Side-chain swaps in a minibinder against homoserine dehydrogenase

The binder covers a largely hydrophobic surface of Desulfovibrio homoserine dehydrogenase, formed by helices and strands and bordered by loops that carry several charged residues. All structures and binding outcomes here are computed predictions, and none comes from an assay.

The target sequence, possibly one domain of the enzyme: MAIVGLGRVGTFFLERLLKHANEGIRITAVVEMRDTPGKLRAQEEGIPIYTLGELSDHSENLDLIFELTGSLNVRAQLKSDLALAGNSRTIVVPETVAHVISCLLGEGCLPDVHPDKGF

The starting binder, 73 residues long: GLSTPESRAEFREEEREFNAYMAARRRLLLEALDEIAAQGNSPAVRQFKRNIYRIFMKRRAEKLRALEARFAQ

The binder's first helix runs from the target's K117 and F119 along L104, I101 and V97. Its second helix returns across the target's L64, F66, I25 and L105, pairing basic side chains with E23 and E107. Swaps always refer to the binder, and each candidate is built on and compared with the current lead, initially the starting binder.

Q: How does Y21F+N51Q+I55L stack up against the starting binder?

A: It falls behind in predicted binding and is dropped. Without its hydroxyl, binder position 21 keeps target F119 but loses V113. Q51 still hydrogen-bonds to the target's G24 backbone but no longer rests against G24 and I25, while L55 trades target H20 for L104. Looser packing around I25 may contribute, though no swap is tested alone.

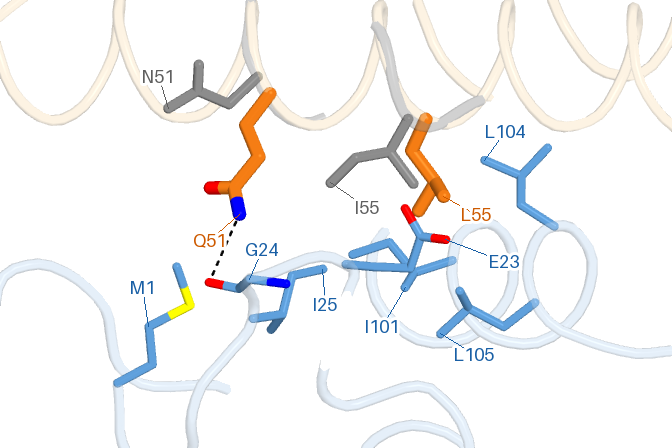
I55L and N51Q near target E23, G24, I25 and L105, with the old binder laid onto the new pose, old side chains gray, new ones orange and target residues blue. Throughout, dashed lines are the polar contacts of just the one model drawn; the description keeps to bonds found in a majority of the models.

Q: A44G+Q47A would impair recognition of the target. True?

A: Not true; recognition is predicted to improve, and this becomes the current lead. G44 only grazes target D63, where alanine sat snugly, and position 47 has no lasting contact in either form. Nearby, binder S42 gains a hydrogen bond to D63 and V45 settles against target L64. Removing a methyl group may let this end of the helix sit closer, but neither swap can take sole credit.

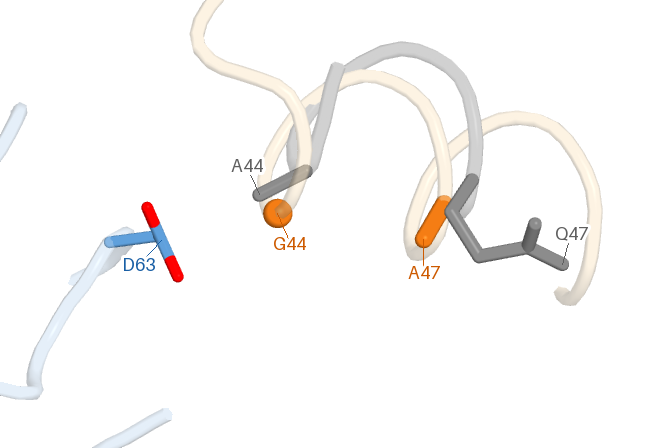
A44G and Q47A, shown with target D63.

Q: Can L29F+R70E be regarded as beneficial for engaging the target?

A: No, it is predicted to be detrimental and is not kept. The larger F29 adds target I101 and L105 to leucine's contact with L104. E70 forms a salt bridge with target K117, while binder E14 stops packing against that lysine. These mostly favorable-looking changes do not explain the decline.

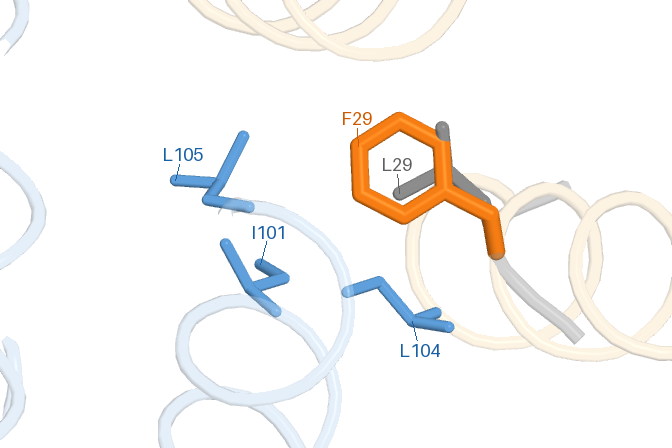
L29F beside target I101, L104 and L105.

Q: How does R59F compare with the current lead on binding?

A: It comes out ahead in the prediction and is carried forward. The arginine forms a salt bridge with target E107 and a hydrogen bond to the L105 backbone. Phenylalanine gives up both and lies against L105, G106 and E107, while binder R25 gains hydrogen bonds to the target backbone nearby. This helix end seems to reward nonpolar cover more than a charge pair, which must compete with water.

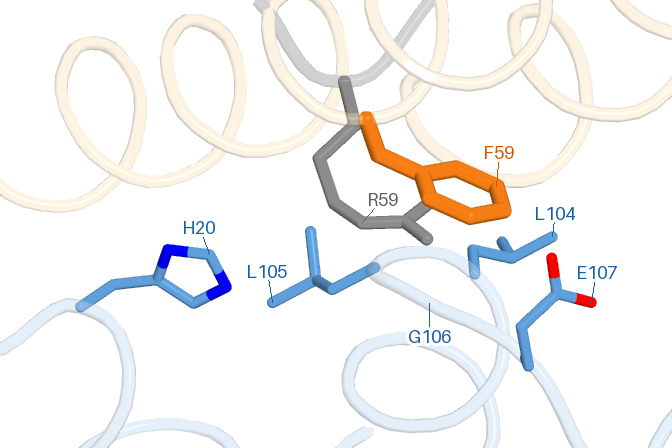
R59F with target L105, G106 and E107.

Q: E35L+R70N would weaken recognition. Is that so?

A: No; modelled recognition holds steady, and the current lead stays. L35 only brushes target V97, and N70 only brushes target K117, where the longer originals made firmer contact. Binder E17 also loses its salt bridge to K117, so these contacts appear to contribute little.

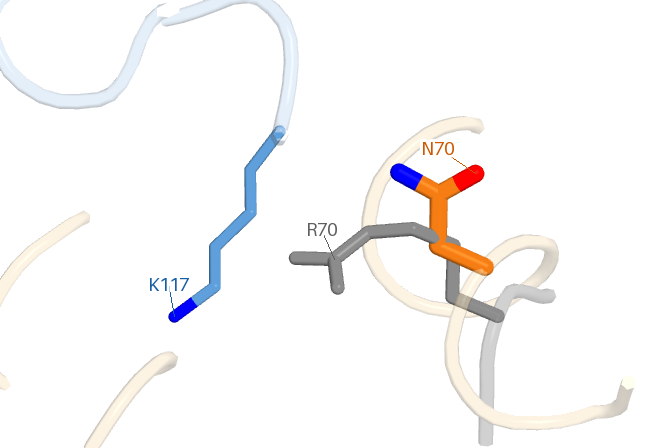
R70N near target K117.

Q: Does E14D count as beneficial for engagement?

A: No, it is predicted to be inconsequential and is not adopted. Aspartate is one carbon shorter than glutamate but keeps both the packing and the salt bridge with target K117, which plausibly explains the tie.

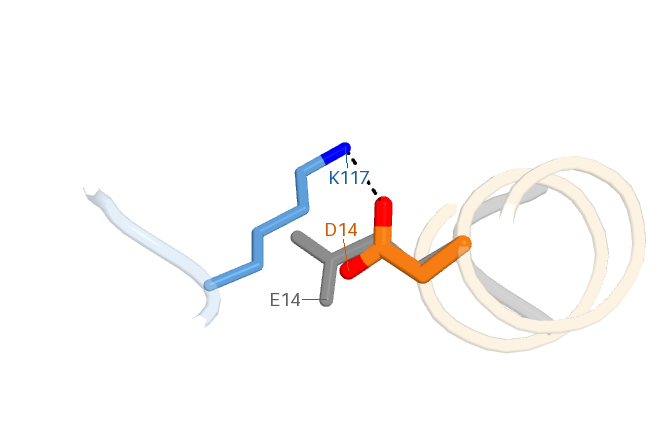
E14D beside target K117.

Q: Where does Q39L+I52H stand against the current lead?

A: Far behind in predicted binding, so it is discarded. L39 touches target I91 as glutamine does. H52 keeps target I25 and L105 but loses I101, and binder F48 slips off I25. A polar imidazole among aliphatic side chains is the likelier cause, since it must shed water without good hydrogen-bond partners, although the swaps are not separated.

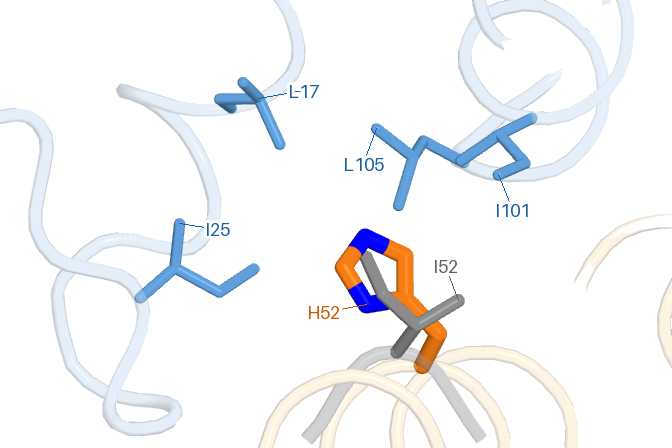
I52H among target L17, I25, I101 and L105.

Q: R25V+F59G+K63R would impair recognition. True?

A: True; predicted recognition suffers badly, and none of the swaps is kept. V25 touches target L104 and L110 but cannot make arginine's hydrogen bonds to the backbone of C103, L104 and G106. G59 gives up the ring's contact with target L105 through E107. R63 leaves the salt bridge with target E107 to lie against F119. Together they probably loosen the hold on the end of the target helix.

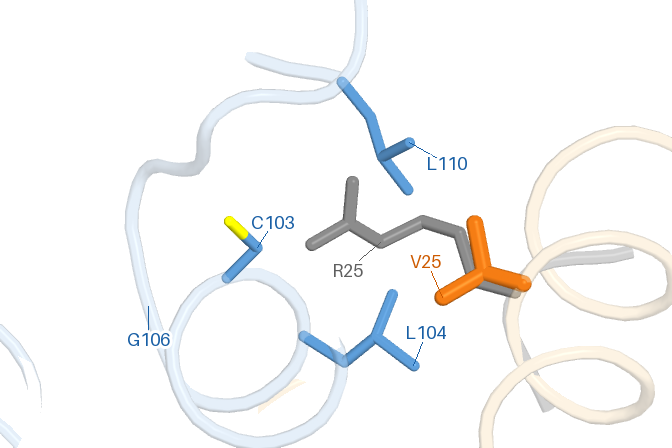
R25V with target C103, L104, G106 and L110.

Q: Can Y21V+A32K+K49L be considered beneficial for engagement?

A: Yes, it is predicted to be beneficial and becomes the current lead. V21 keeps tyrosine's contacts with target V113 and F119. Where alanine reaches only target I101, K32 spans V97, V100 and I101, presumably using its long hydrocarbon stem, and binder L28 also gains V100. Position 49 has no persistent contact before or after. Wider coverage of the target helix is a plausible reason, but the gain belongs to the set.

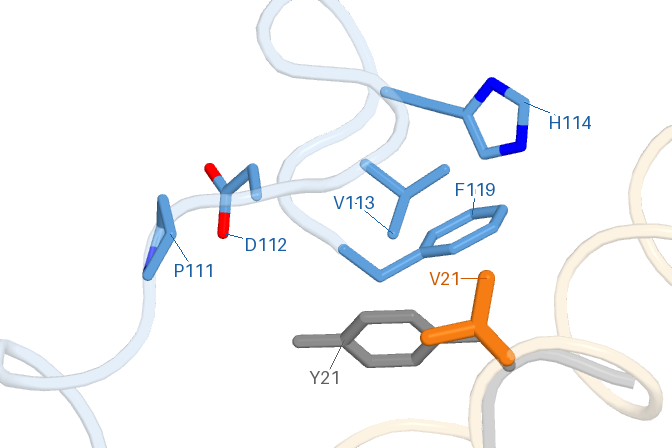
Y21V near target V113, H114 and F119.

Q: How does E17L+L33M+V45I measure up on binding?

A: Roughly level in the prediction, so the current lead stands. Binder L17 replaces the salt bridge to target K117 with packing and keeps H114 and F119. M33 loses a marginal contact with target I101, and I45 meets target L64 and I91 just as valine does. Much the same surface stays covered.

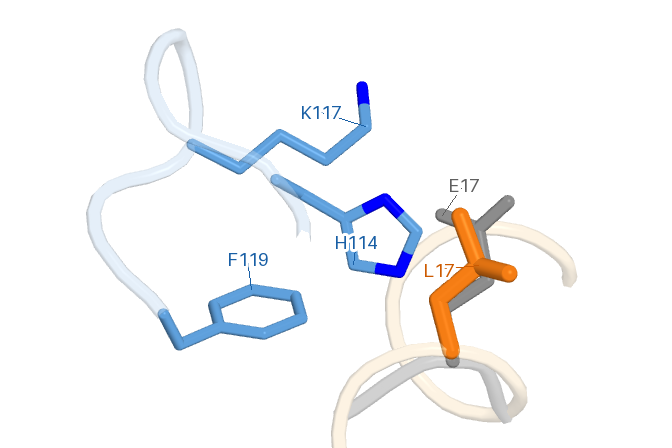
E17L with target H114, K117 and F119.

Q: F18Q+I55Y would harm recognition. Is that true?

A: True; the predicted loss is large, and the candidate is dropped. In the current lead, F18 rests on target F119, and I55 fits among target H20, E23, I25 and L105. The candidate cannot be placed reliably, so its contacts are unknown. Glutamine may forfeit aromatic packing, tyrosine may be too bulky for its niche, or both.

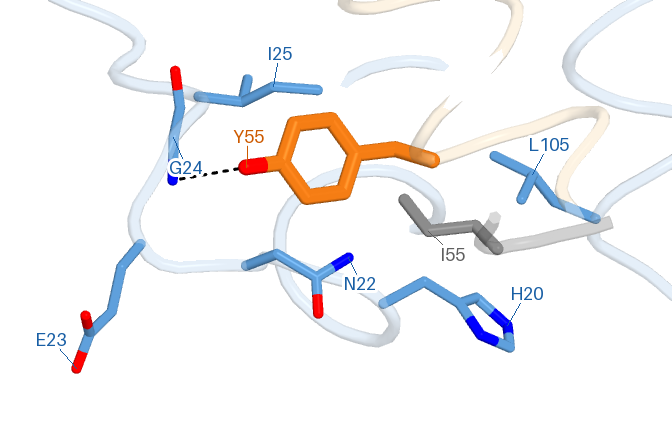
I55Y with target H20, E23, I25 and L105.

Q: Is E17M+F59V beneficial for engaging the target?

A: No, its computed effect is negligible, and it is not retained. M17 lies against target H114, K117 and F119 without glutamate's salt bridge. V59 keeps target L105 but loses G106 and E107. This suggests that a nonpolar side chain on L105 matters more at binder position 59 than the ring itself, unless methionine is compensating.

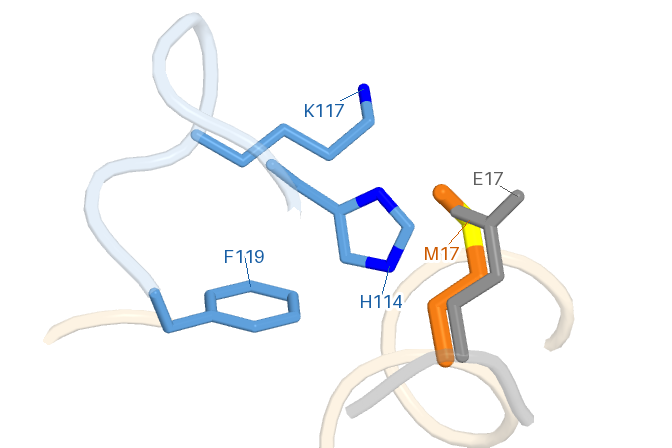
E17M beside target H114, K117 and F119.

Q: How does V45W+I55A+K58N fare against the current lead?

A: It trails far behind in predicted binding and is set aside. W45 adds bulk but touches the same target L64 and I91. A55 keeps target H20 and E23 while losing the hydrophobic I25 and L105, and N58 reduces a salt bridge with E23 to a hydrogen bond. An underfilled niche at position 55 is a reasonable suspect, though either other swap could share the blame.

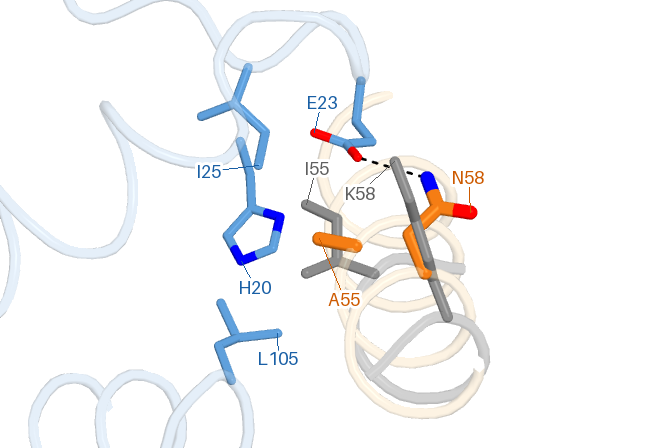
I55A and K58N with target H20, E23, I25 and L105.

Q: R25E would impair recognition. True?

A: True; recognition is expected to weaken, so arginine stays. Glutamate keeps target L104 but loses L110, and farther along the helix, binder E14 and E17 lose interactions with target K117. A shorter, negative side chain probably suits this spot poorly, given the backbone carbonyls and target D112 nearby.

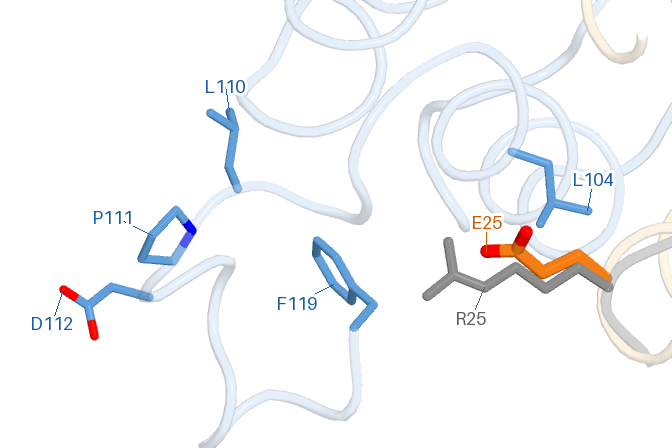
R25E near target L104, L110 and D112.

Q: Can E14D be regarded as beneficial on the lead as it now stands?

A: No, it again makes no appreciable predicted difference and is left out. D14 keeps packing with target K117 and gains a salt bridge to it, but loses F119. Either acid seems to serve.

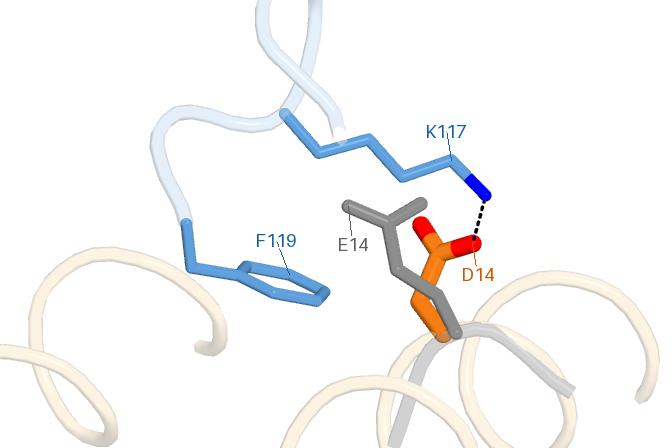
E14D with target K117 and F119.

Q: How does V21L stack up against the current lead?

A: About even in modelled binding, so valine remains. Leucine touches the same target V113 and F119, while binder E14 loses F119. The site apparently accepts an extra carbon without rewarding it.

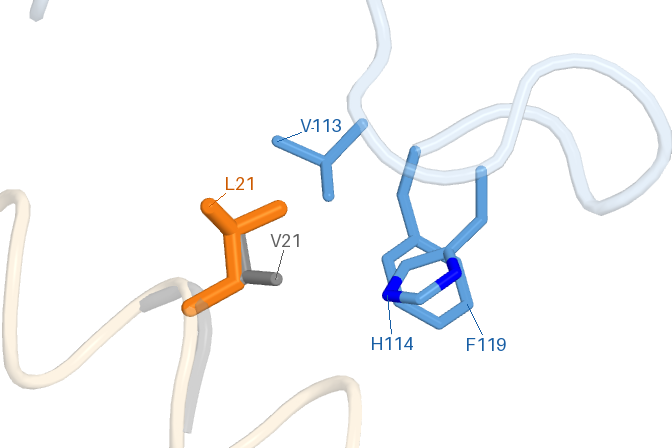
V21L beside target V113, H114 and F119.

Q: Q39E would weaken recognition. Is that so?

A: No; predicted recognition stays steady, and the current lead is unchanged. Glutamate preserves glutamine's contact with target I91 and adds a salt bridge to K79. At the rim of the interface, such a pair may gain little over leaving both charges in water.

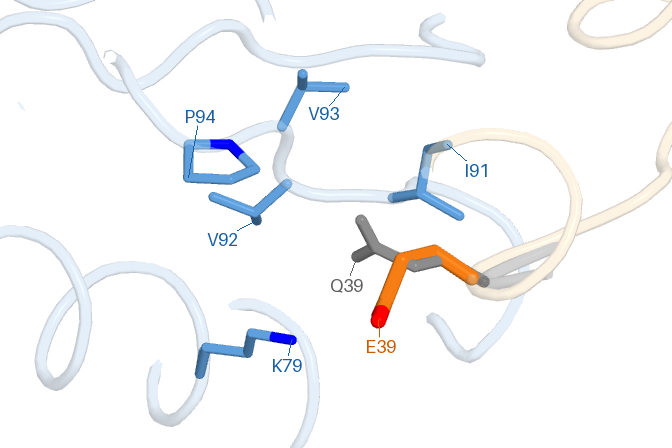
Q39E with target K79 and I91.

Q: Does E17T+S42Y+F56D benefit engagement of the target?

A: No, it is predicted to be severely detrimental and is rejected. In the current lead, E17 meets target H114, K117 and F119, S42 hydrogen-bonds to target D63, and F56 covers target L104. No dependable bound arrangement emerges for the candidate. Since position 17 tolerates other replacements, a charge facing L104 or a bulky ring in the binder's loop seems the likelier cause.

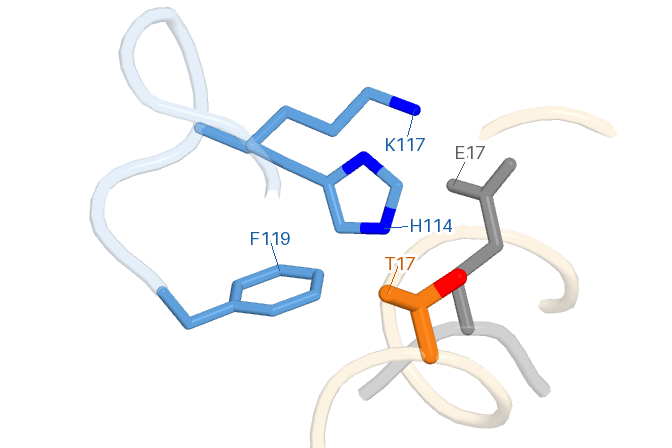
E17T near target H114, K117 and F119, with the candidate laid onto the earlier design's pose.

Q: Where does E14L+L29V+F56L rank against the current lead?

A: Far behind in predicted binding, and it is not kept. L14 loses target K117 and only skims F119. The shorter V29 keeps target L104 but loses I101, and L56 hardly reaches L104, on which phenylalanine rests. Binder K32 also comes away from target V97 and I101. Thinner packing along the target helix probably matters, though the swaps cannot be judged separately.

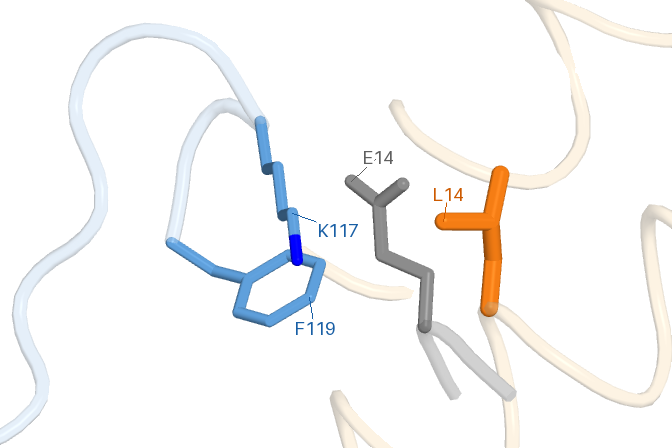
E14L with target K117 and F119.

The best design overall carries Y21V+A32K+A44G+Q47A+K49L+R59F. It is predicted to bind far better than the starting binder, and its interface is modelled with confidence.

Its sequence: GLSTPESRAEFREEEREFNAVMAARRRLLLEKLDEIAAQGNSPGVRAFLRNIYRIFMKFRAEKLRALEARFAQ

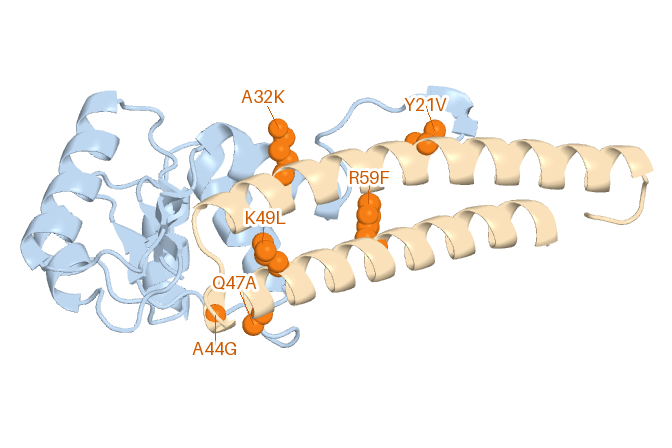
The final complex, with the target pale blue, the binder pale orange and side chains that differ from the start as orange spheres.

The predictions favor a binder that keeps the target's I25 and its helix from V97 to L105 under close nonpolar cover. On the binder's first helix, L28, L29, I36 and the long K32 side chain provide it. On the second, F48, I52, I55 and F56 do so, joined by a hydrophobic residue at 59, where phenylalanine is the one improvement shown by a lone swap. Arginine is preferred to glutamate at binder position 25. The favored design also has glycine at 44, a hydrogen bond from S42 to target D63, and basic residues at 54, 58 and 63 facing target E23 and E107.

Binder positions 14, 17, 21, 35, 39 and 70 each tolerate some change, and added salt bridges at the rim bring no predicted gain. The predictions argue against polar side chains at binder positions 18, 52 and 56, smaller ones at 56, glycine at 59, and departures from leucine at 29 or isoleucine at 55, although each of these warnings rests on swaps made in combination.